# Antibody substitutions against a bacterial phosphotyrosine protein phosphatase

The target, a bacterial phosphotyrosine protein phosphatase: MKKVLMVCSGNLDRSPTAAMVLAEMCAPMWVASAGTERWAKNKVTQELLEEADIICVMEDAHHRHIHKQFGPEHASKVVVLDVPDNYVCWDADLVRILKPKIRAALGLPTSQ

The starting antibody Fv, with heavy (H:) and light (L:) chains each numbered sequentially: VH: QITLKESGPTLVKPTQTLTLTCTFSGFSLSNGVVFPSWIRQPPGKALEWLASIYYQDKKAYNPSLKSRLTVTKDTSKNQVVLTMTNMDPVDTATYYCARRALGALDYWGQGTLVTVSS VL: DIQMTQSPSSLSTSVGDRVTITCRASQDIVLDLAWYQQKPGKAPKLLIYDASILQSGVASRFSGSGSGTDFTFTISSLQPEDVATYFCQQYLGRALTFGQGTKLEIK

Predicted starting complex, target first:
């Protein structure tokens, strides 16, 4: 069973949606979401980074933040999904973009 | 082993507020990856989604009804409560609670018929 | 809002026949579609999720296929206990919507 951490900036829209999407694609799965900004609803911590087997970040800036703040030891677990900050949480358009990117990042079967 | 049970009034007068409780057994509402949902069905008609409580306690409501709906969760009692204001005879329906897991509604309560009449 | 259009609205056929019910989404829902069976006076029962995956404990004569906007539900050989109303339902994102149902009867 894989442990996945989803990371965006504020932990309001992209990373909570990604966590929900993964939980609905694959069960049982440990999944959490966090943000890099100091105002994030759930902030990235060393404990979350250590617990995760895979860290999916929405943009490369999140990867650079993790490296700068927590050091390079998590770098091999990071996958950048490249999902822009253009969406409202659980919007159908956001889910539609996230599903194939999460499948690819985690090596899950495609829908086809 | 997993059961959901709706409780509340079966008869409500027009303009009154309906309050329904769903009690969950066999799993905990605190696990964060299964999502309590409310659905209704007027006699002989289609199912209509009302509300859900999602990840991090975020709520979602049917847009056509959202001004009348409130859903809350009490994890200590393993219960979810639906409140629907300004009831009308057209709101007469069987009200179901269900849980959303893996996207679909895999467990349903037996439902409770709520009749709205004077 | 994603609307689900289901057809036919009713169907009468014989035991042993193949039954096909279709469901169309107003927008691309990828594979996020479930099929339910509902008998009179009972709650719906989940049969199929993710368009084609059988729920645990569901008979193998039930199947589903499709993706995107067009989906099909099939009973390969109708049994007497399959008399019910069948619904599709989409779950792409936070809002759930249901098809209006297909009432299945035996001649």
């Amino acid at each position: 069973m894989k442990k996945v951490l989803m990371v965006c900036s504020g932990n309001l829209d992209r990373s909570p949606t990604a966590a929900m999407v993964l939980a609905e694609m694959c069960a049982p799965m440990w999944v959490a979401s966090a943000g890099t900004e100091r105002w994030a609803k759930n902030k990235v911590t060393q404990e979350l980074l250590e617990e995760a087997d895979i860290i999916c970040v929405m943009e490369d800036a999140h990867h650079r933040h993790i490296h700068k703040q927590f050091g390079p030891e998590h770098a091999s677990k990071v996958v950048v999904l490249d999902v822009p900050d253009n969406y409202v949480c659980w919007d159908a358009d956001l889910v539609r973009i996230l599903k194939p990117k999460i499948r690819a990042a985690l090596g899950l079967p495609t829908s086809q | 082993q997993i059961t959901l049970k709706e409780s509340g009034p079966t008869l409500v007068k027009p303009t009154q507020t309906l309050t329904l409780t769903c009690t969950f057994s066999g799993f905990s509402l605190s696990n964060g990856v299964v999502f309590p949902s409310w659905i209704r069905q007027p006699p002989g008609k289609a199912l209509e989604w009302l509300a859900s409580i999602y990840y991090q306690d975020k709520k979602a409501y049917n847009p056509s009804l959202k001004s009348r709906l409130t859903v809350t969760k009490d994890t200590s009692k393993n219960q979810v409560v639906l409140t629907m204001t300004n009831m009308d005879p057209v709101d007469t329906a069987t009200y179901y609670c269900a849980r959303r897991a893996l996207g679909a509604l895999d467990y349903w309560g037996q439902g409770t018929l709520v009749t709205v009449s004077s | 809002d994603i609307q689900m259009t289901q057809s036919p609205s009713s169907l009468s056929t014989s035991v042993g026949d193949r039954v096909t019910i279709t469901c169309r989404a107003s927008q691309d829902i990828v594979l996020d579609l479930a099929w339910y069976q509902q008998k009179p006076g009972k709650a719906p029962k989940l049969l199929i999720y993710d368009a084609s995956i059988l729920q645990s404990g569901v008979a193998s004569r039930f199947s589903g296929s499709g993706s995107g906007t067009d989906f099909t539900f099939t009973i390969s050989s109708l049994q007497p206990e399959d008399v019910a109303t069948y619904f599709c339902q989409q779950y792409l994102g936070r809002a759930l919507t249901f098809g209006q149902g297909t009432k299945l009867e035996i001649k």

All structures and binding outcomes here are computed predictions, not measurements.

## Round 1: lysine in place of H:Tyr54

Is lysine at this CDR-H2 position bad news for binding?

Result: Yes, predicted binding weakens. A flexible cation replaces an aromatic ring, but neither design docks reliably, so contacts cannot explain why.

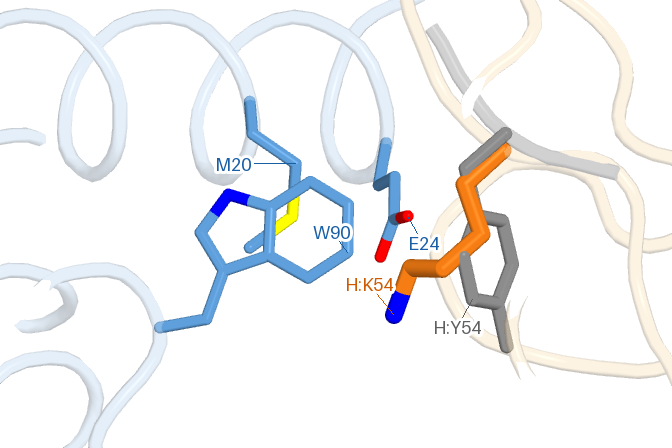
Lysine (orange) in place of H:Tyr54 (gray), with target Met20, Glu24 and Trp90 (blue), the old binder overlaid on the new pose. The close-ups each come from a single predicted structure, whose polar contacts are dashed; the text goes by what most predictions agree on, which may be fewer bonds.

## Round 2: glutamate in place of L:Asp28

What would you expect from a longer acidic side chain in CDR-L1?

Result: Expect weaker binding. The charge is unchanged, and with both poses uncertain, the cause is unclear.

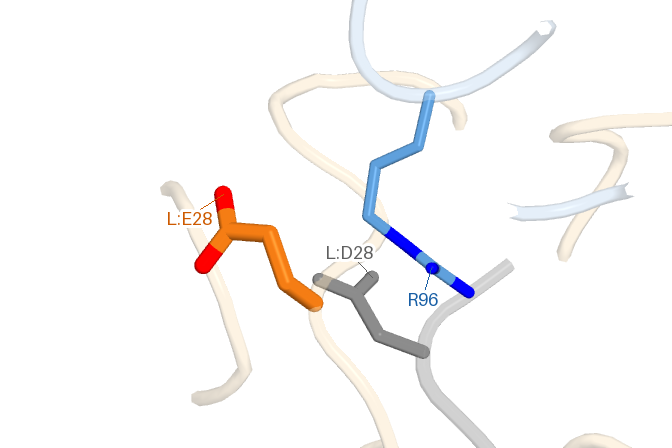
Glutamate in place of L:Asp28, with target Arg96.

## Round 3: aspartate in place of H:Tyr54

How would aspartate here in CDR-H2 change the interaction?

Result: It is predicted to weaken it. There is no dependable pose, but since both charges fare worse, this position may prefer an uncharged residue.

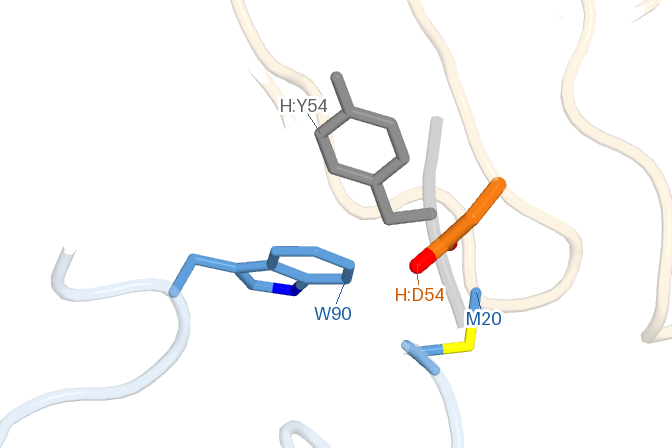
Aspartate in place of H:Tyr54, with target Met20 and Trp90.

## Round 4: tyrosine in place of L:Leu92

Does tyrosine at this CDR-L3 position hurt binding?

Result: Yes, computed binding is weaker. Tyrosine is larger and more polar than leucine, but neither complex is certain enough to interpret.

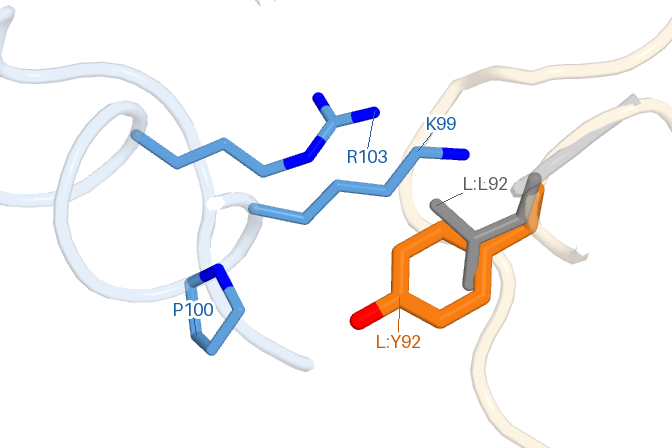
Tyrosine in place of L:Leu92, with target Lys99, Pro100 and Arg103, the old binder overlaid on the new pose.

## Round 5: glutamate in place of H:Tyr55

What should happen when an acid replaces this CDR-H2 ring?

Result: Expect weaker binding, again without trustworthy contacts to explain it. The starting design remains the baseline.

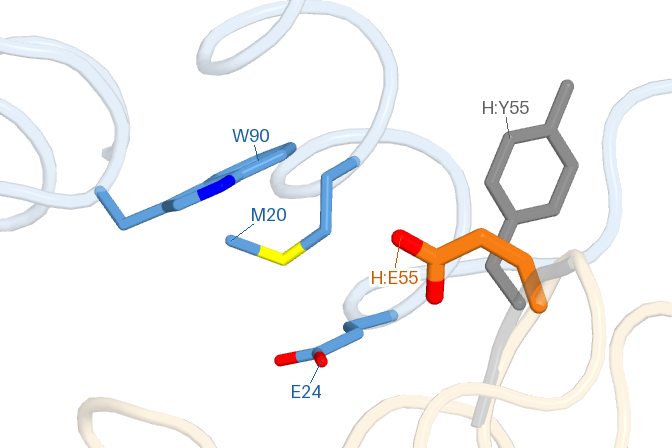
Glutamate in place of H:Tyr55, with target Met20, Glu24 and Trp90, the old binder overlaid on the new pose.

## Round 6: asparagine in place of L:Leu31

How would a small amide in CDR-L1 affect the interaction?

Result: It is predicted to strengthen it greatly. The binder now takes a credible pose, with L:Asn31 hydrogen-bonding to target Ser111. Leucine's side chain cannot form that bond, suggesting that a polar group suits this spot. This becomes the baseline.

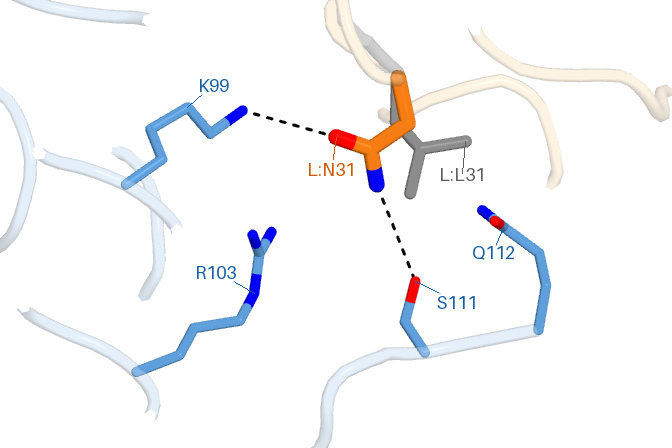
Asparagine in place of L:Leu31, with target Lys99, Arg103, Ser111 and Gln112.

## Round 7: phenylalanine in place of L:Leu92

Is phenylalanine here in CDR-L3 bad news?

Result: Yes, predicted binding falls sharply. Leucine rests against Ala92 and Val95 on a target helix, whereas the variant has no reliable placement. Since tyrosine also fares worse, an aromatic ring may be too bulky.

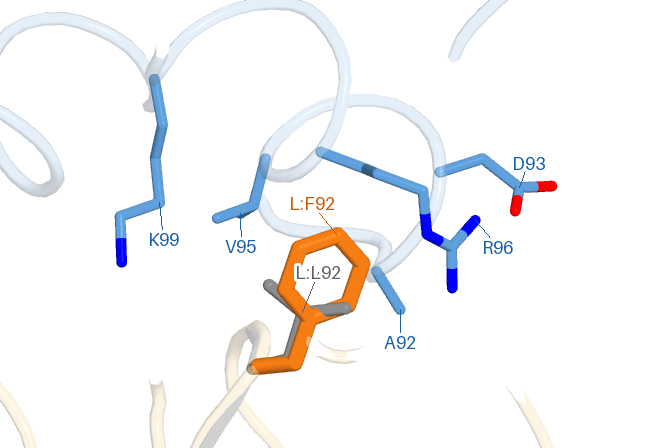
Phenylalanine in place of L:Leu92, overlaid on the earlier pose, with target Ala92, Asp93, Val95, Arg96 and Lys99.

## Round 8: proline in place of H:Tyr54

What would you expect from proline in CDR-H2?

Result: Expect roughly unchanged binding. Like tyrosine, proline lies against target Met20 and Trp90. H:Tyr55 gains contact with target Ala32, and H:Ala60 with Trp90, while H:Gln56 loses its hydrogen bond to target Asn11 and its contact with Pro16. Given the lysine and aspartate results, nonpolar surface seems to matter more than aromaticity. The baseline keeps tyrosine.

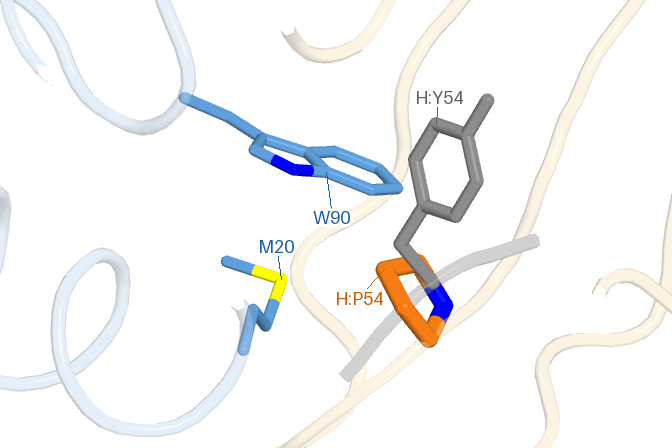
Proline in place of H:Tyr54, with target Met20 and Trp90.

## Round 9: lysine in place of L:Leu92

How would a positive charge here in CDR-L3 change the interaction?

Result: It is predicted to weaken it greatly. Leucine's fit against target Ala92 and Val95 gives way to an uncertain pose. With both aromatics also disfavored, this patch probably prefers a moderately sized aliphatic residue.

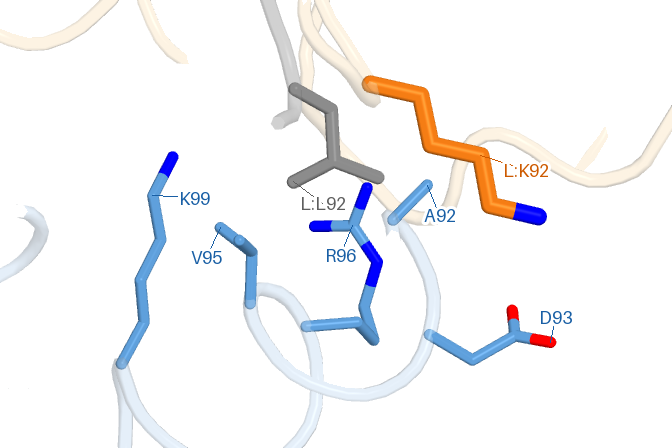
Lysine in place of L:Leu92, with target Ala92, Asp93, Val95, Arg96 and Lys99.

## Round 10: phenylalanine in place of H:Val33

Is a larger hydrophobic residue in CDR-H1 bad news?

Result: No, predicted binding improves. Valine touches only target Ala23, while phenylalanine also reaches Ala19, Met20 and Val31. Covering more nonpolar surface plausibly outweighs the contact that H:Phe35 loses with target Glu24. The substitution joins the baseline.

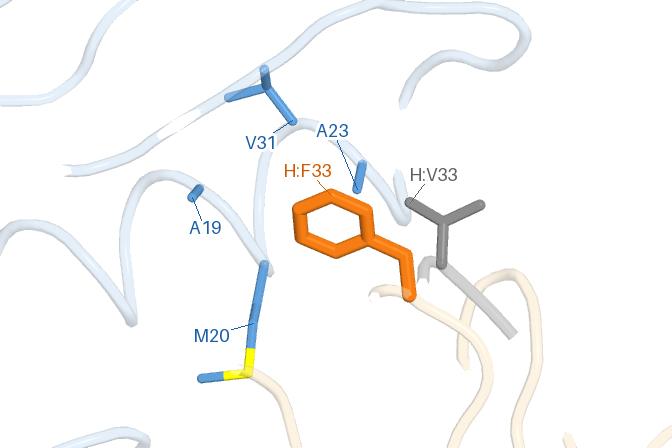
Phenylalanine in place of H:Val33, with target Ala19, Met20, Ala23 and Val31.

## Round 11: phenylalanine in place of H:Arg100

What should follow from trading this CDR-H3 charge for a ring?

Result: Expect much weaker binding. Arginine forms a salt bridge with target Glu24 and leans on Trp90, while the variant cannot be placed with confidence. A rigid, neutral ring may poorly suit this mixed acidic and aromatic site.

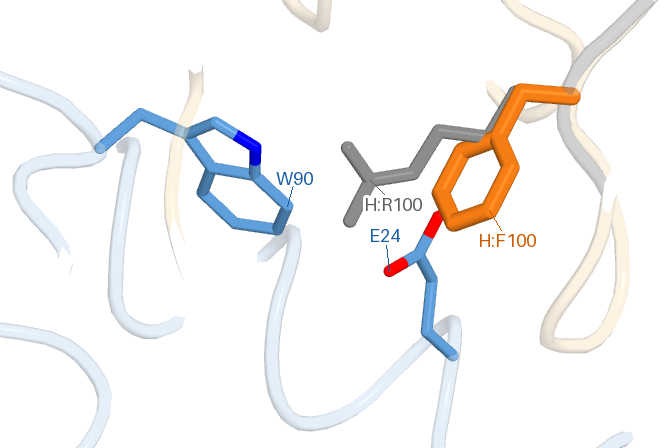
Phenylalanine in place of H:Arg100, overlaid on the earlier pose, with target Glu24 and Trp90.

## Round 12: lysine in place of H:Gly103

How would lysine here in CDR-H3 alter the interaction?

Result: It is predicted to strengthen it. Glycine's backbone hydrogen-bonds to target Glu24; lysine instead lies against that residue and bonds to its backbone. H:Leu102 also gains contact with target Met20 and Ala23.

The added packing may outweigh the costs: H:Arg100 loses its salt bridge to target Glu24, L:Asp32 comes near that like-charged residue, and H:Phe33 leaves target Ala19. The baseline takes the lysine.

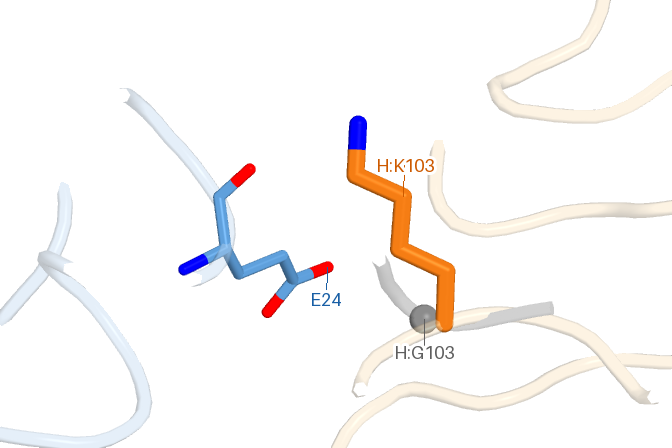
Lysine in place of H:Gly103, with target Glu24.

## Round 13: isoleucine in place of L:Gly93

Does isoleucine at this CDR-L3 position harm binding?

Result: Yes, computed binding is far weaker. Glycine only grazes target Trp90 and Val95, and the variant lacks a convincing pose. A branched side chain may crowd the interface or distort the loop.

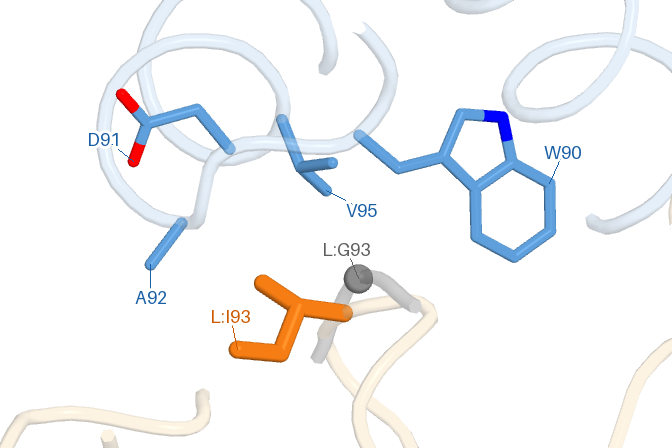
Isoleucine in place of L:Gly93, with target Trp90, Asp91, Ala92 and Val95.

## Round 14: aspartate in place of L:Gln27

What would you expect from an extra acid in CDR-L1?

Result: Expect about the same binding. A hydrogen bond to target Arg96 becomes a salt bridge, but repulsion from nearby target Asp93 may cancel the benefit. The baseline keeps glutamine.

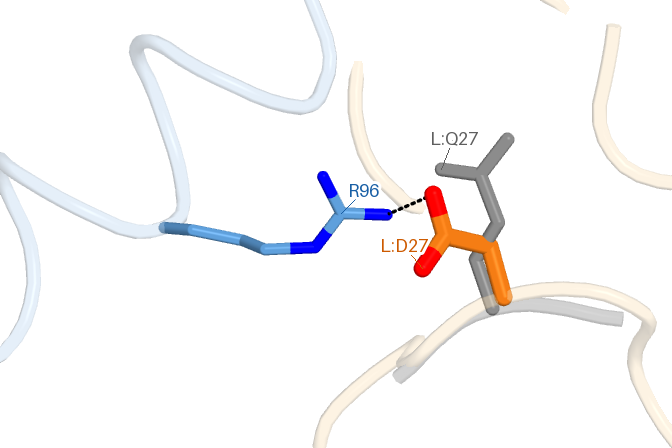
Aspartate in place of L:Gln27, with target Arg96.

## Round 15: isoleucine in place of H:Lys58

How would isoleucine here in CDR-H2 change the interaction?

Result: It is predicted to weaken it. Isoleucine still touches target Pro16 and Cys89 and removes a like charge near Lys41, but gives up lysine's hydrogen bond to the target's Leu12 backbone. H:Tyr54 also loses target Met20, and H:Gln56 loses target Asn11 and Pro16. These losses apparently outweigh any relief from repulsion, and lysine stays.

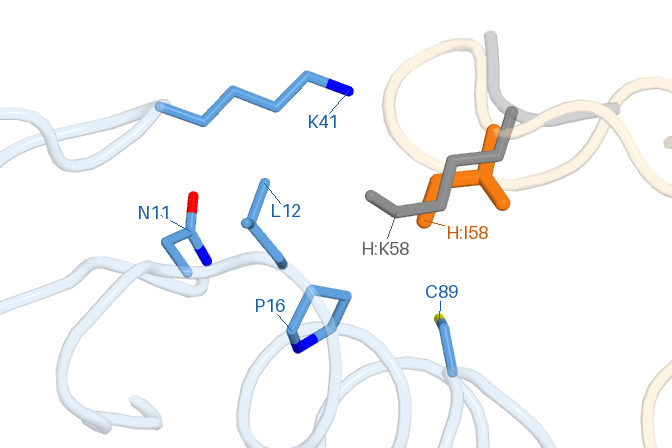
Isoleucine in place of H:Lys58, with target Asn11, Leu12, Pro16, Lys41 and Cys89.

## The substitutions carried forward

The best design combines L:Asn31, H:Phe33 and H:Lys103. It is predicted to bind far better than the start, with moderate confidence in its interface.

Its sequence: VH: QITLKESGPTLVKPTQTLTLTCTFSGFSLSNGFVFPSWIRQPPGKALEWLASIYYQDKKAYNPSLKSRLTVTKDTSKNQVVLTMTNMDPVDTATYYCARRALKALDYWGQGTLVTVSS VL: DIQMTQSPSSLSTSVGDRVTITCRASQDIVNDLAWYQQKPGKAPKLLIYDASILQSGVASRFSGSGSGTDFTFTISSLQPEDVATYFCQQYLGRALTFGQGTKLEIK

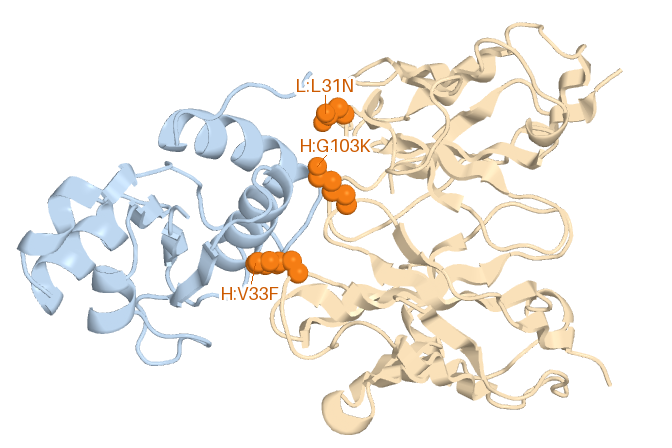
The final complex, with the target pale blue, the binder pale orange and side chains that differ from the start as orange spheres.

## What does this target want from a binder?

The predictions favor nonpolar coverage of target Met20, Ala23 and Trp90. Phenylalanine suits H:33, and tyrosine or proline suits H:54, with H:Phe35, H:Tyr55 and H:Leu102 alongside. Near target Ala92 and Val95, they favor aliphatic L:Leu92 and tiny L:Gly93.

Among polar residues, they favor long, basic side chains at H:58, H:100 and H:103. They also favor asparagine at L:31, although its bond to target Ser111 is not among the final contacts. H:Gln56 bonds to target Asn11, while L:Asp32 and L:Arg94 form salt bridges with target Lys99 and Asp91 respectively, but no round varies these positions.

The predictions argue against charge at H:54, glutamate at H:55 or L:28, aromatics or lysine at L:92, phenylalanine at H:100, and isoleucine at H:58 or L:93.